How can a small protein grip a surface where greasy and charged side chains lie side by side? The target, an N-acetyltransferase domain-containing protein, posed this problem with a site assembled from strands, helices and loops. Nonpolar groups gain from being covered, whereas polar groups must be repaid for the water they lose.

The target sequence was: MRLFLRPVTPSDADDLYRIYGDPATNTFNPAGPHPDIHHSREVLSRSIRHWELNGFGSWAISLQDNPERIIGFGGLSIRSFADITINNLGYRFSPESWGKGLATEFANYAVSYGFEEIKLAEISAVVRANHLASQKVLIKAGLRHTRDIYDLENAPASMLFTLSQDEWNQKRG

The starting design, a minibinder of 76 residues, was: MEEELRKRLLRLVEEALKDDPDVESIHVVPGTTPLFRDKFTVIVKSKKGKGVAPVPMRKVANMTKEELEELVERLR

Structure prediction before any mutation:
């Protein structure tokens, strides 16, 4: 694997803002880019808390040969919508890293980690219907579109992709 | 014991860098990828940028002065 993953730290706020505040990485995000560094610090703080409470969470992502250059963030996090709670797989990579299959490598690792290390029963992801590249990554990682959900007020429904531990074990043999 | 070793490594790096005015923060986290599973990652953020170095967990309890100096130099 080409990636180096480590838990996020408070020192990652500038990199999080650089990536999540960039309009280019928010094309399919109805909530829009992070408006300022304070928003990024708040998101980062919640991610660190998630690690403390659950023993898993978001990683800072770099290439193994350049661990000082953060190229993305992603991980597994517990998310709730109205009447469901999911183990959410999410990630976002900087534009400099696109087109190299890195999101697929990450998704495959995160799925394996969630089932093997964390022992999750199910992994899910939420993706916009018009974000075809992200859907392909999820399909390659073994998730399948199971239903639609309303995850943001006044926005079209999103697609919910899921993969159960049983399904994942069957595919691995 | 891993947490005790993590705190020890953090203290060693903090002491070695205590007089560096450019250092803004120091963090030590465990690795999660296969190549770093038995390692800590030390992150030093400074005005110049971010230094990142792996440290095998097995070396932390008996880290020599020379090993600490090499680590700190890599983190600057």
């Amino acid at each position: 694997m080409r990636l180096f993953l480590r838990p996020v730290t408070p020192s990652d706020a500038d990199d999080l803002y650089r990536i999540y505040g960039d309009p280019a990485t928010n094309t399919f995000n109805p909530a829009g880019p992070h408006p300022d560094i304070h928003h990024s610090r708040e998101v980062l703080s919640r991610s660190i808390r998630h690690w403390e409470l659950n023993g898993f969470g978001s990683w800072a992502i770099s290439l193994q040969d350049n661990p000082e250059r953060i190229i993305g963030f992603g991980g597994l996090s517990i998310r709730s919508f109205a009447d469901i709670t999911i183990n959410n797989l999410g990630y976002r990579f900087s534009p400099e890293s696109w087109g190299k299959g890195l999101a697929t490598e990450f998704a495959n690792y995160a799925v394996s980690y969630g089932f093997e290390e964390i022992k999750l029963a199910e992994i899910s992801a939420v993706v916009r219907a018009n974000h075809l590249a992200s859907q392909k990554v999820l399909i390659k990682a073994g998730l399948r579109h199971t239903r639609d959900i309303y995850d943001l007020e006044n926005a079209p429904a999103s697609m919910l992709f899921t993969l159960s531990q049983d399904e994942w074990n069957q595919k691995r043999g | 014991m891993e947490e005790e070793l993590r705190k020890r490594l953090l203290r060693l790096v903090e002491e070695a860098l205590k007089d560096d005015p450019d250092v803004e923060s120091i963090h030590v986290v465990p690795g999660t990828t296969p190549l770093f599973r038995d390692k800590f990652t030390v992150i030093v953020k400074s005005k110049k940028g971010k230094g990142v170095a792996p440290v095998p967990m097995r070396k932390v309890a008996n880290m020599t002065k020379e090993e600490l100096e090499e680590l700190v130099e890599r983190l600057r």

All structures and effects described here were computed from a structural model and remain plausible but unmeasured predictions.

The target offered a strand bearing F4, L5, R6 and P7, the aromatic residues W59, Y109 and Y113, and an acidic patch of D12, D14 and D15. The binder met these with three strands and the loop joining the first two. Each mutant was made from the incumbent, the best design up to that point.

In summary, K50L was a predicted improvement. On the binder's third strand, K50 had formed salt bridges with target D12 and D15 and a hydrogen bond to the S11 backbone, but it had also sat near the positive charge of target R6. Leucine instead lay against target I70, while binder S25 and H27 gained hydrogen bonds to target S11. Relief from repulsion and a nonpolar contact apparently outweighed the salt bridges. This mutant became the incumbent.

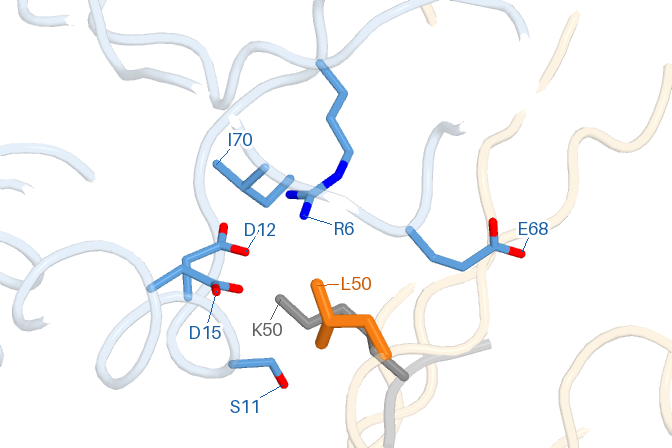
K50L, with the old side chain in gray, the new one in orange, and target residues including R6, D12, D15 and I70 in blue. Only one of the repeated predictions is pictured each time, with dashes for its possible hydrogen bonds; the text goes by what most predictions agree on, which may be fewer bonds.

When H27Y+P30I was put into the binder, predicted affinity rose. On the first strand, tyrosine exchanged histidine's hydrogen bond to target S11 for packing across T9, P10 and S11, a stretch that may suit a broad ring. In the loop, I30 only grazed target P7, as proline had. Binder V29 shifted from target P7 to R6, and binder T32 gained packing and a backbone hydrogen bond with target L5. Neither change was tested alone, and both were carried forward.

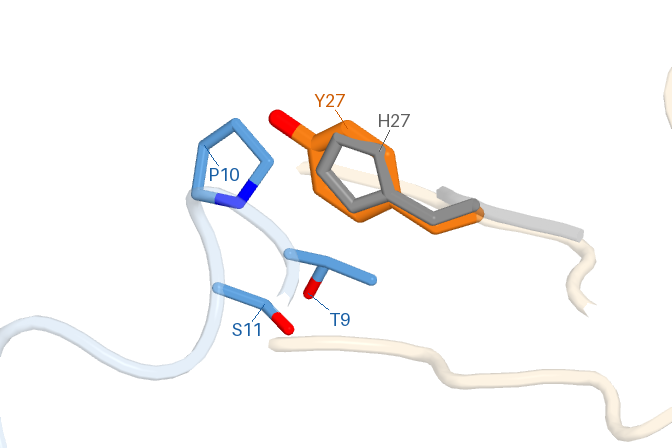
H27Y beside target T9, P10 and S11.

Applied to the incumbent, G51H was predicted to disfavor binding. Glycine on the third strand had made no lasting contact, and histidine merely brushed target E68. Binder V52 gained a backbone hydrogen bond to that glutamate and binder T33 reached target M1, but binder T32 lost its packing against target L5. These mixed shifts did not clearly explain the decline, and the incumbent stood.

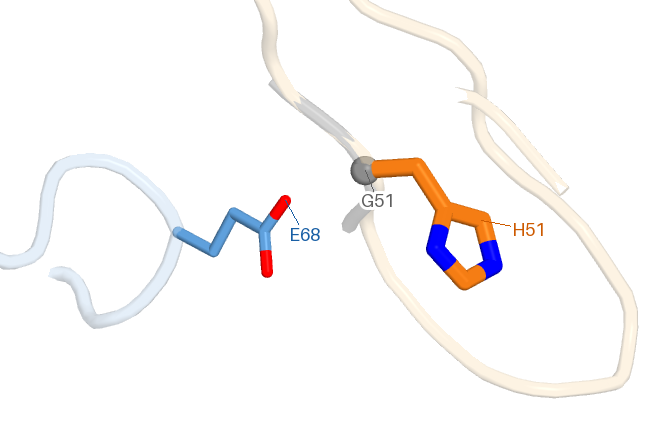
G51H beside target E68.

The changes R37Y+T41Y were made, and the computed outcome was a steep decline. Loop residue R37 had formed a hydrogen bond with target Y109 and a salt bridge with E117, whereas tyrosine found no stable partner. On the second strand, Y41 rested against target F4 as threonine had. Loss of the charge pair was a plausible cause, though added bulk at position 41 could have contributed.

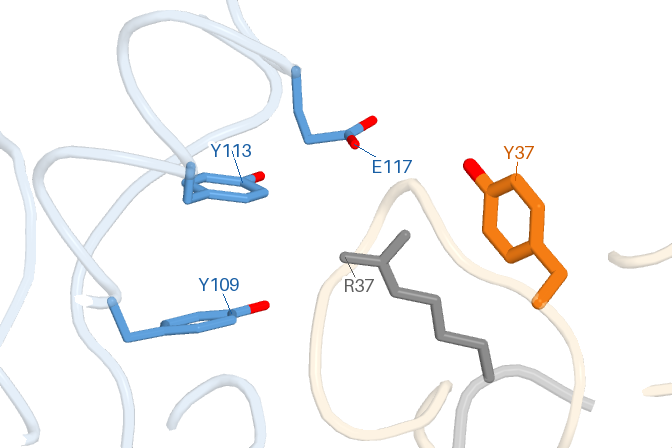
R37Y with target Y109, Y113 and E117.

S25Q probably impaired binding severely, according to the model. Serine on the first strand had only skimmed target S11, and glutamine skimmed both P10 and S11, while binder T33 gained a contact with target M1. The contacts did not account for so large a penalty.

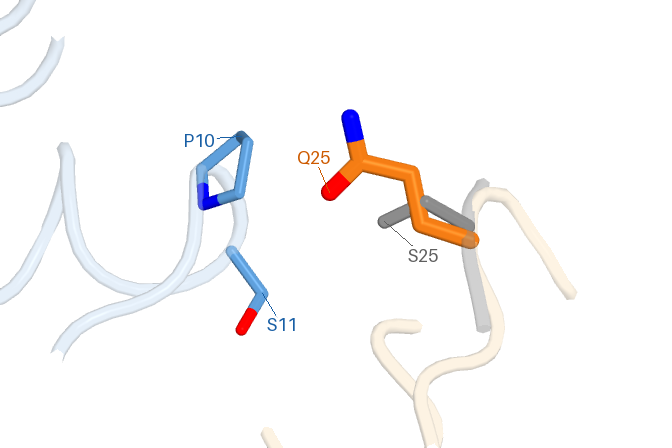
S25Q near target P10 and S11.

From what the model said, T33V+L50K likely diminished binding. In the loop, valine kept threonine's packing against target L5 and Y109 and added M1, but it had no hydroxyl to bond with the L5 backbone. Lysine left target I70 and recovered its salt bridges, along with its closeness to target R6. Since this undid an earlier gain, it presumably bore some of the cost.

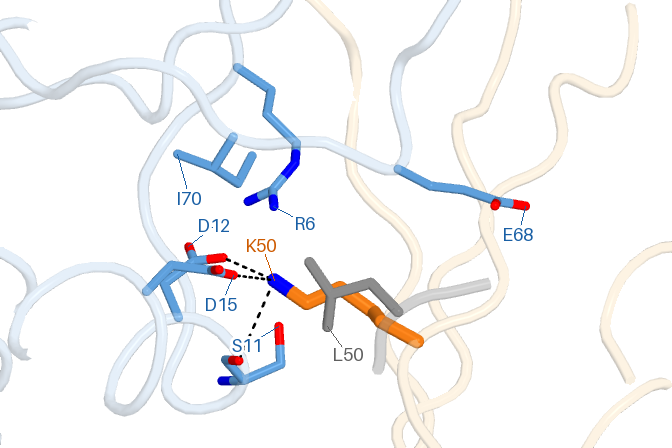
L50K among target R6, S11, D12, D15, E68 and I70.

In summary, Y27R+F36A was a large predicted setback. The model could no longer place the binder reliably, so no new contacts could be read. Binder Y27 had covered target T9, P10 and S11, and loop residue F36 had lain against target F4. Removing both rings may have stripped away too much packing surface.

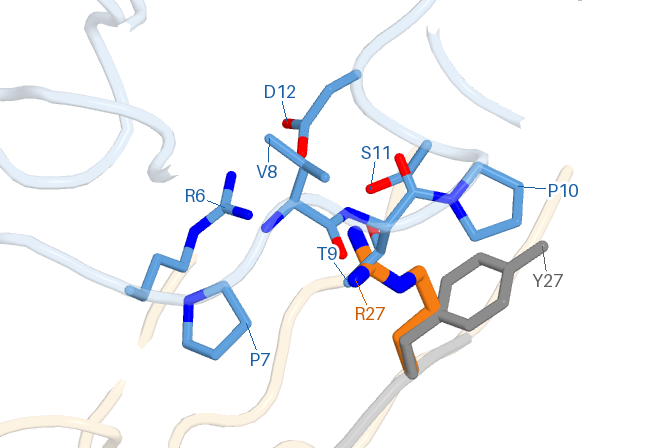
Y27R, laid onto the earlier design's pose, along target residues R6 to D12.

When T41L was put into the binder, predicted affinity fell sharply. Threonine had sat against target F4, and with leucine no dependable bound arrangement emerged. Greater hydrophobicity was evidently not enough beside this ring. The position may have needed threonine's compact, beta-branched shape, which generally suits a strand.

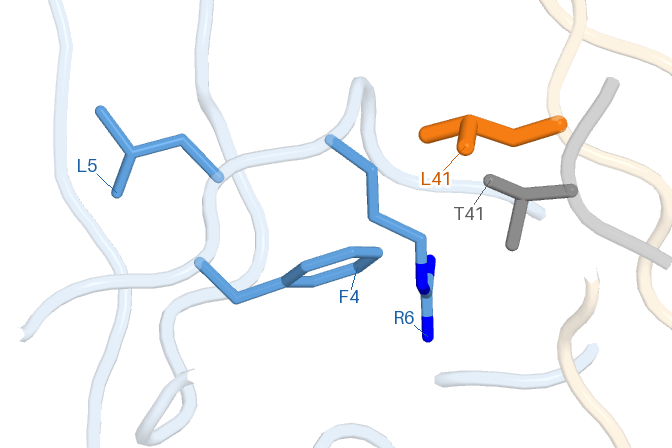
T41L beside target F4, L5 and R6.

Applied to the incumbent, T33V+R37Q strongly disfavored modelled binding. The binder's placement became uncertain. Valine lacked the hydroxyl that had bonded to the backbone of target L5, and glutamine lacked the charge that had paired with target E117. The result suggested that the loop relied on polar contacts, without showing how much each mattered.

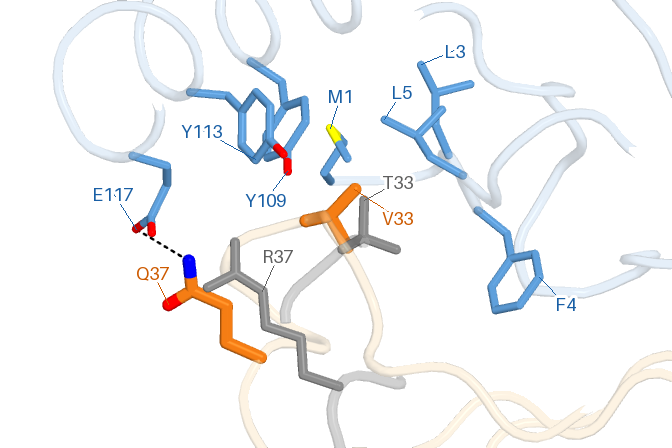
T33V+R37Q with target residues including L5, Y109 and E117.

The changes V29H+I30L were made, and the predicted outcome was a marked decline. Binder V29, on the first strand, had nestled against target R6, while I30 had scarcely reached target P7. The mutant gave no trustworthy complex. A larger, more polar histidine may have fitted poorly against the arginine, but the leucine could not be excluded as a cause.

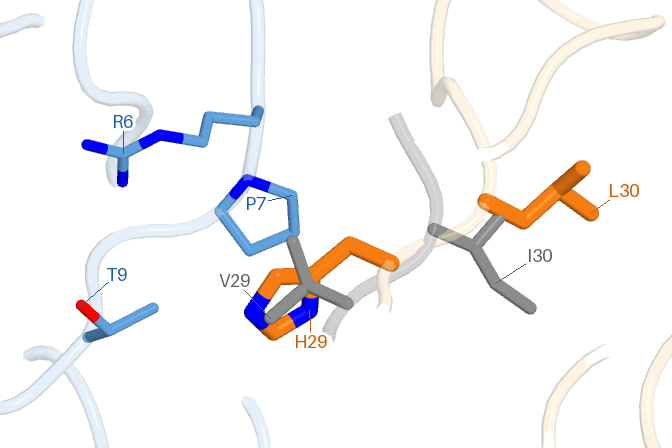
V29H+I30L near target R6, P7 and T9.

Y27H+T32Q probably impaired binding greatly, by the model's estimate. Histidine restored its hydrogen bond to target S11 at the expense of packing there. Glutamine kept the loop's backbone hydrogen bonds, reached target W51 and bonded to Y113, but it lost threonine's hydrogen bond to target W59 and its packing against L5. The new contacts apparently could not make up for losing both the tyrosine and the threonine.

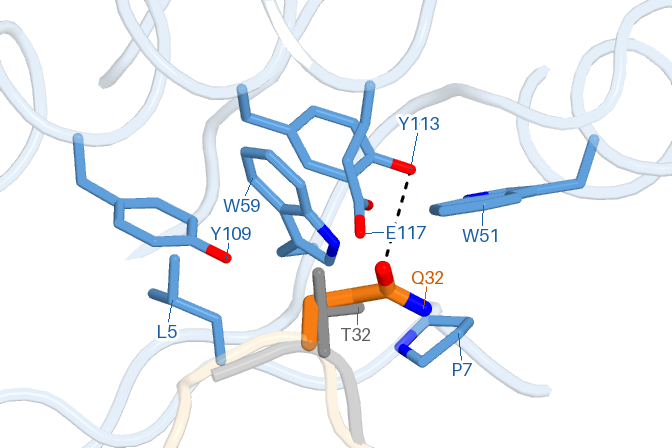
T32Q among target residues including L5, W51, W59, Y109 and Y113.

From what the model said, P34N+L35E likely diminished binding a great deal. These loop residues had made only glancing contact, proline with target Y109 and leucine with target Q64, yet the mutant could not be positioned with confidence. Lost contacts explained little. Proline restricts the backbone, so one possibility was that the loop no longer held its shape.

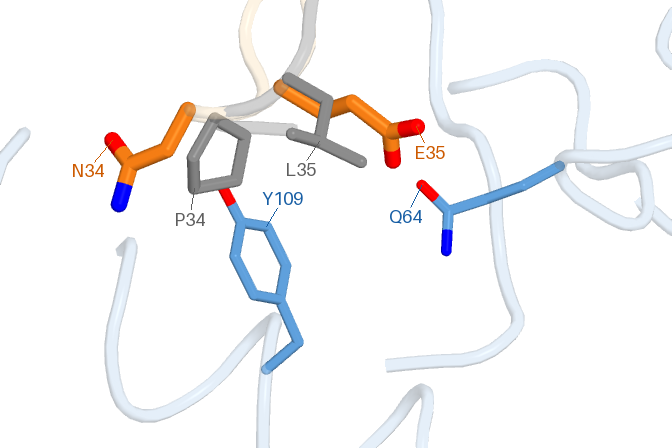
P34N+L35E, laid onto the earlier design's pose, near target Q64 and Y109.

In summary, S25D was a predicted setback. Aspartate lost serine's faint contact with target S11, and binder T32 lost its packing against target L5. A negative charge may have been unwelcome near the acidic patch, but neutral glutamine had fared worse still, so a preference for a small side chain fitted both results better.

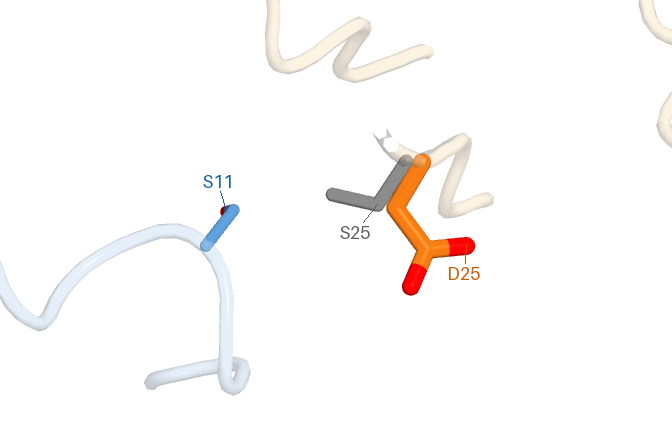
S25D near target S11.

When K45R was put into the binder, computed affinity dropped steeply. Lysine on the second strand had lain against target S11 and paired with D14. Arginine instead bonded to the S11 backbone and paired with target D15, while binder R37 lost its hydrogen bond to target Y109. With charge conserved, the reach and shape of the side chain seemed to matter.

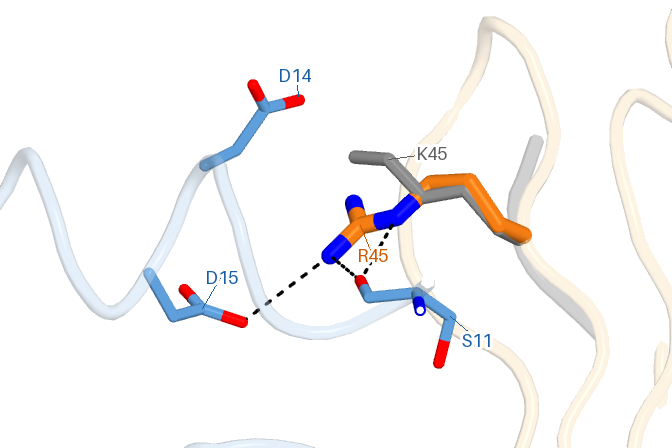
K45R with target S11, D14 and D15.

Applied to the incumbent, T41M+I43Q was predicted to disfavor binding heavily. On the second strand, T41 had touched target F4 and I43 had leaned on target R6, but the mutant had no reliable pose. Methionine fitted the pattern of larger residues faring badly at position 41, although the polar glutamine could equally have been responsible.

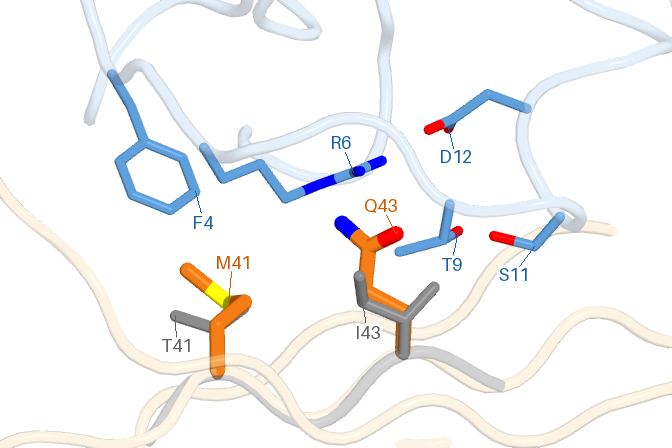
T41M+I43Q, laid onto the earlier design's pose, with target residues including F4 and R6.

The changes T32F+L50K were made, and the modelled outcome was a large decline. Phenylalanine added packing against target P7 and W51 but gave up the hydrogen bond to W59, and binder R37 lost its links to target Y109 and E117. The ring may have displaced the loop. Lysine again left target I70 and approached R6, so the penalty could not be assigned to either change.

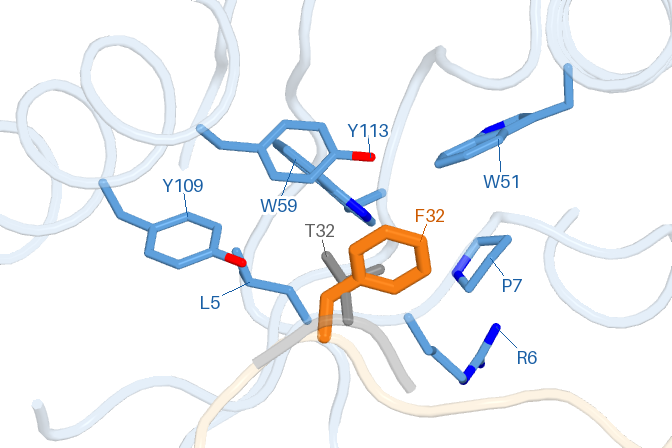
T32F among target residues including P7, W51, W59, Y109 and Y113.

F36L+I43Q probably impaired binding severely, as the model judged it. Binder F36 and I43 had covered target F4 and R6, respectively, and without them no convincing complex formed. Both positions had also been altered in other poorly faring mutants, but neither had been changed alone, so their separate importance stayed uncertain.

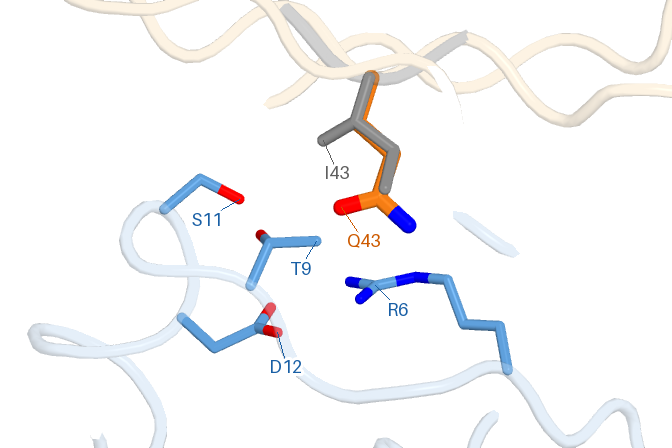
I43Q, laid onto the earlier design's pose, near target R6, T9, S11 and D12.

From what the model said, G31A+G51H likely enhanced binding. Glycine in the loop had hovered at the edge of contact with target F4, L5 and R6, whereas alanine settled against F4 and R6. Histidine again just brushed target E68, to which binder V52 gained a backbone hydrogen bond. Binder V29 and T32 gained packing with target P7 and Y109, respectively, although binder T32 and T33 lost some other packing. Because G51H alone had hurt the same incumbent, alanine was the probable source of the gain, by itself or together with histidine, perhaps by filling a small gap with its methyl group. Both changes were kept.

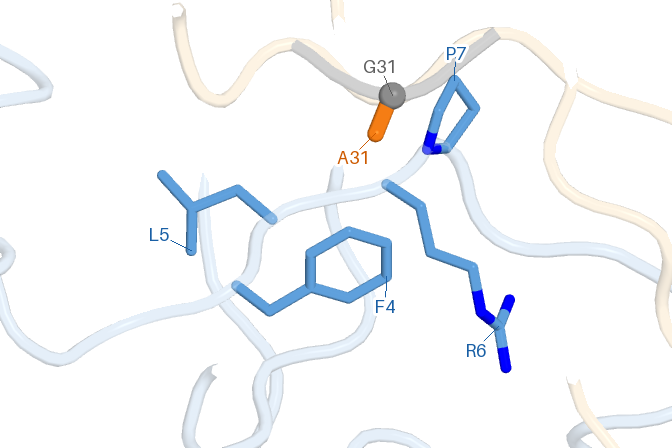
G31A against target F4, L5, R6 and P7.

This mutant was the best design overall, carrying H27Y+P30I+G31A+K50L+G51H. It was predicted to bind far better than the starting design, with a confidently modelled interface.

Its sequence was: MEEELRKRLLRLVEEALKDDPDVESIYVVIATTPLFRDKFTVIVKSKKGLHVAPVPMRKVANMTKEELEELVERLR

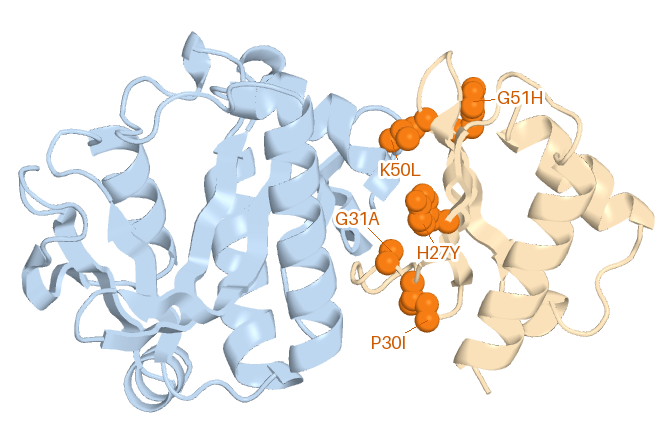
The whole final complex, with the target in pale blue, the binder in pale orange, and side chains that differ from the start as orange spheres.

For this target, the predictions favored a close-fitting, largely nonpolar cover over F4 and R6, supplied by binder V29, A31, F36, T41 and I43, with small side chains at positions 31 and 41. Around that cover, they favored a tyrosine at position 27 across target T9 to S11, a leucine at position 50 against target I70, and binder V52 beside target P67 and E68. The favored polar contacts were specific: binder T32 bonded to target W59 and the L5 backbone, binder T33 to that same backbone, binder R37 to target Y109 and E117, and binder K45 to target D14.

The predictions disfavored a lysine at position 50 near target R6, larger residues at binder positions 25 and 41, and arginine in place of binder K45. On the less certain evidence of paired changes, they also argued against enlarging binder T32, removing the charge of R37, or making V29, P34, L35 or I43 polar.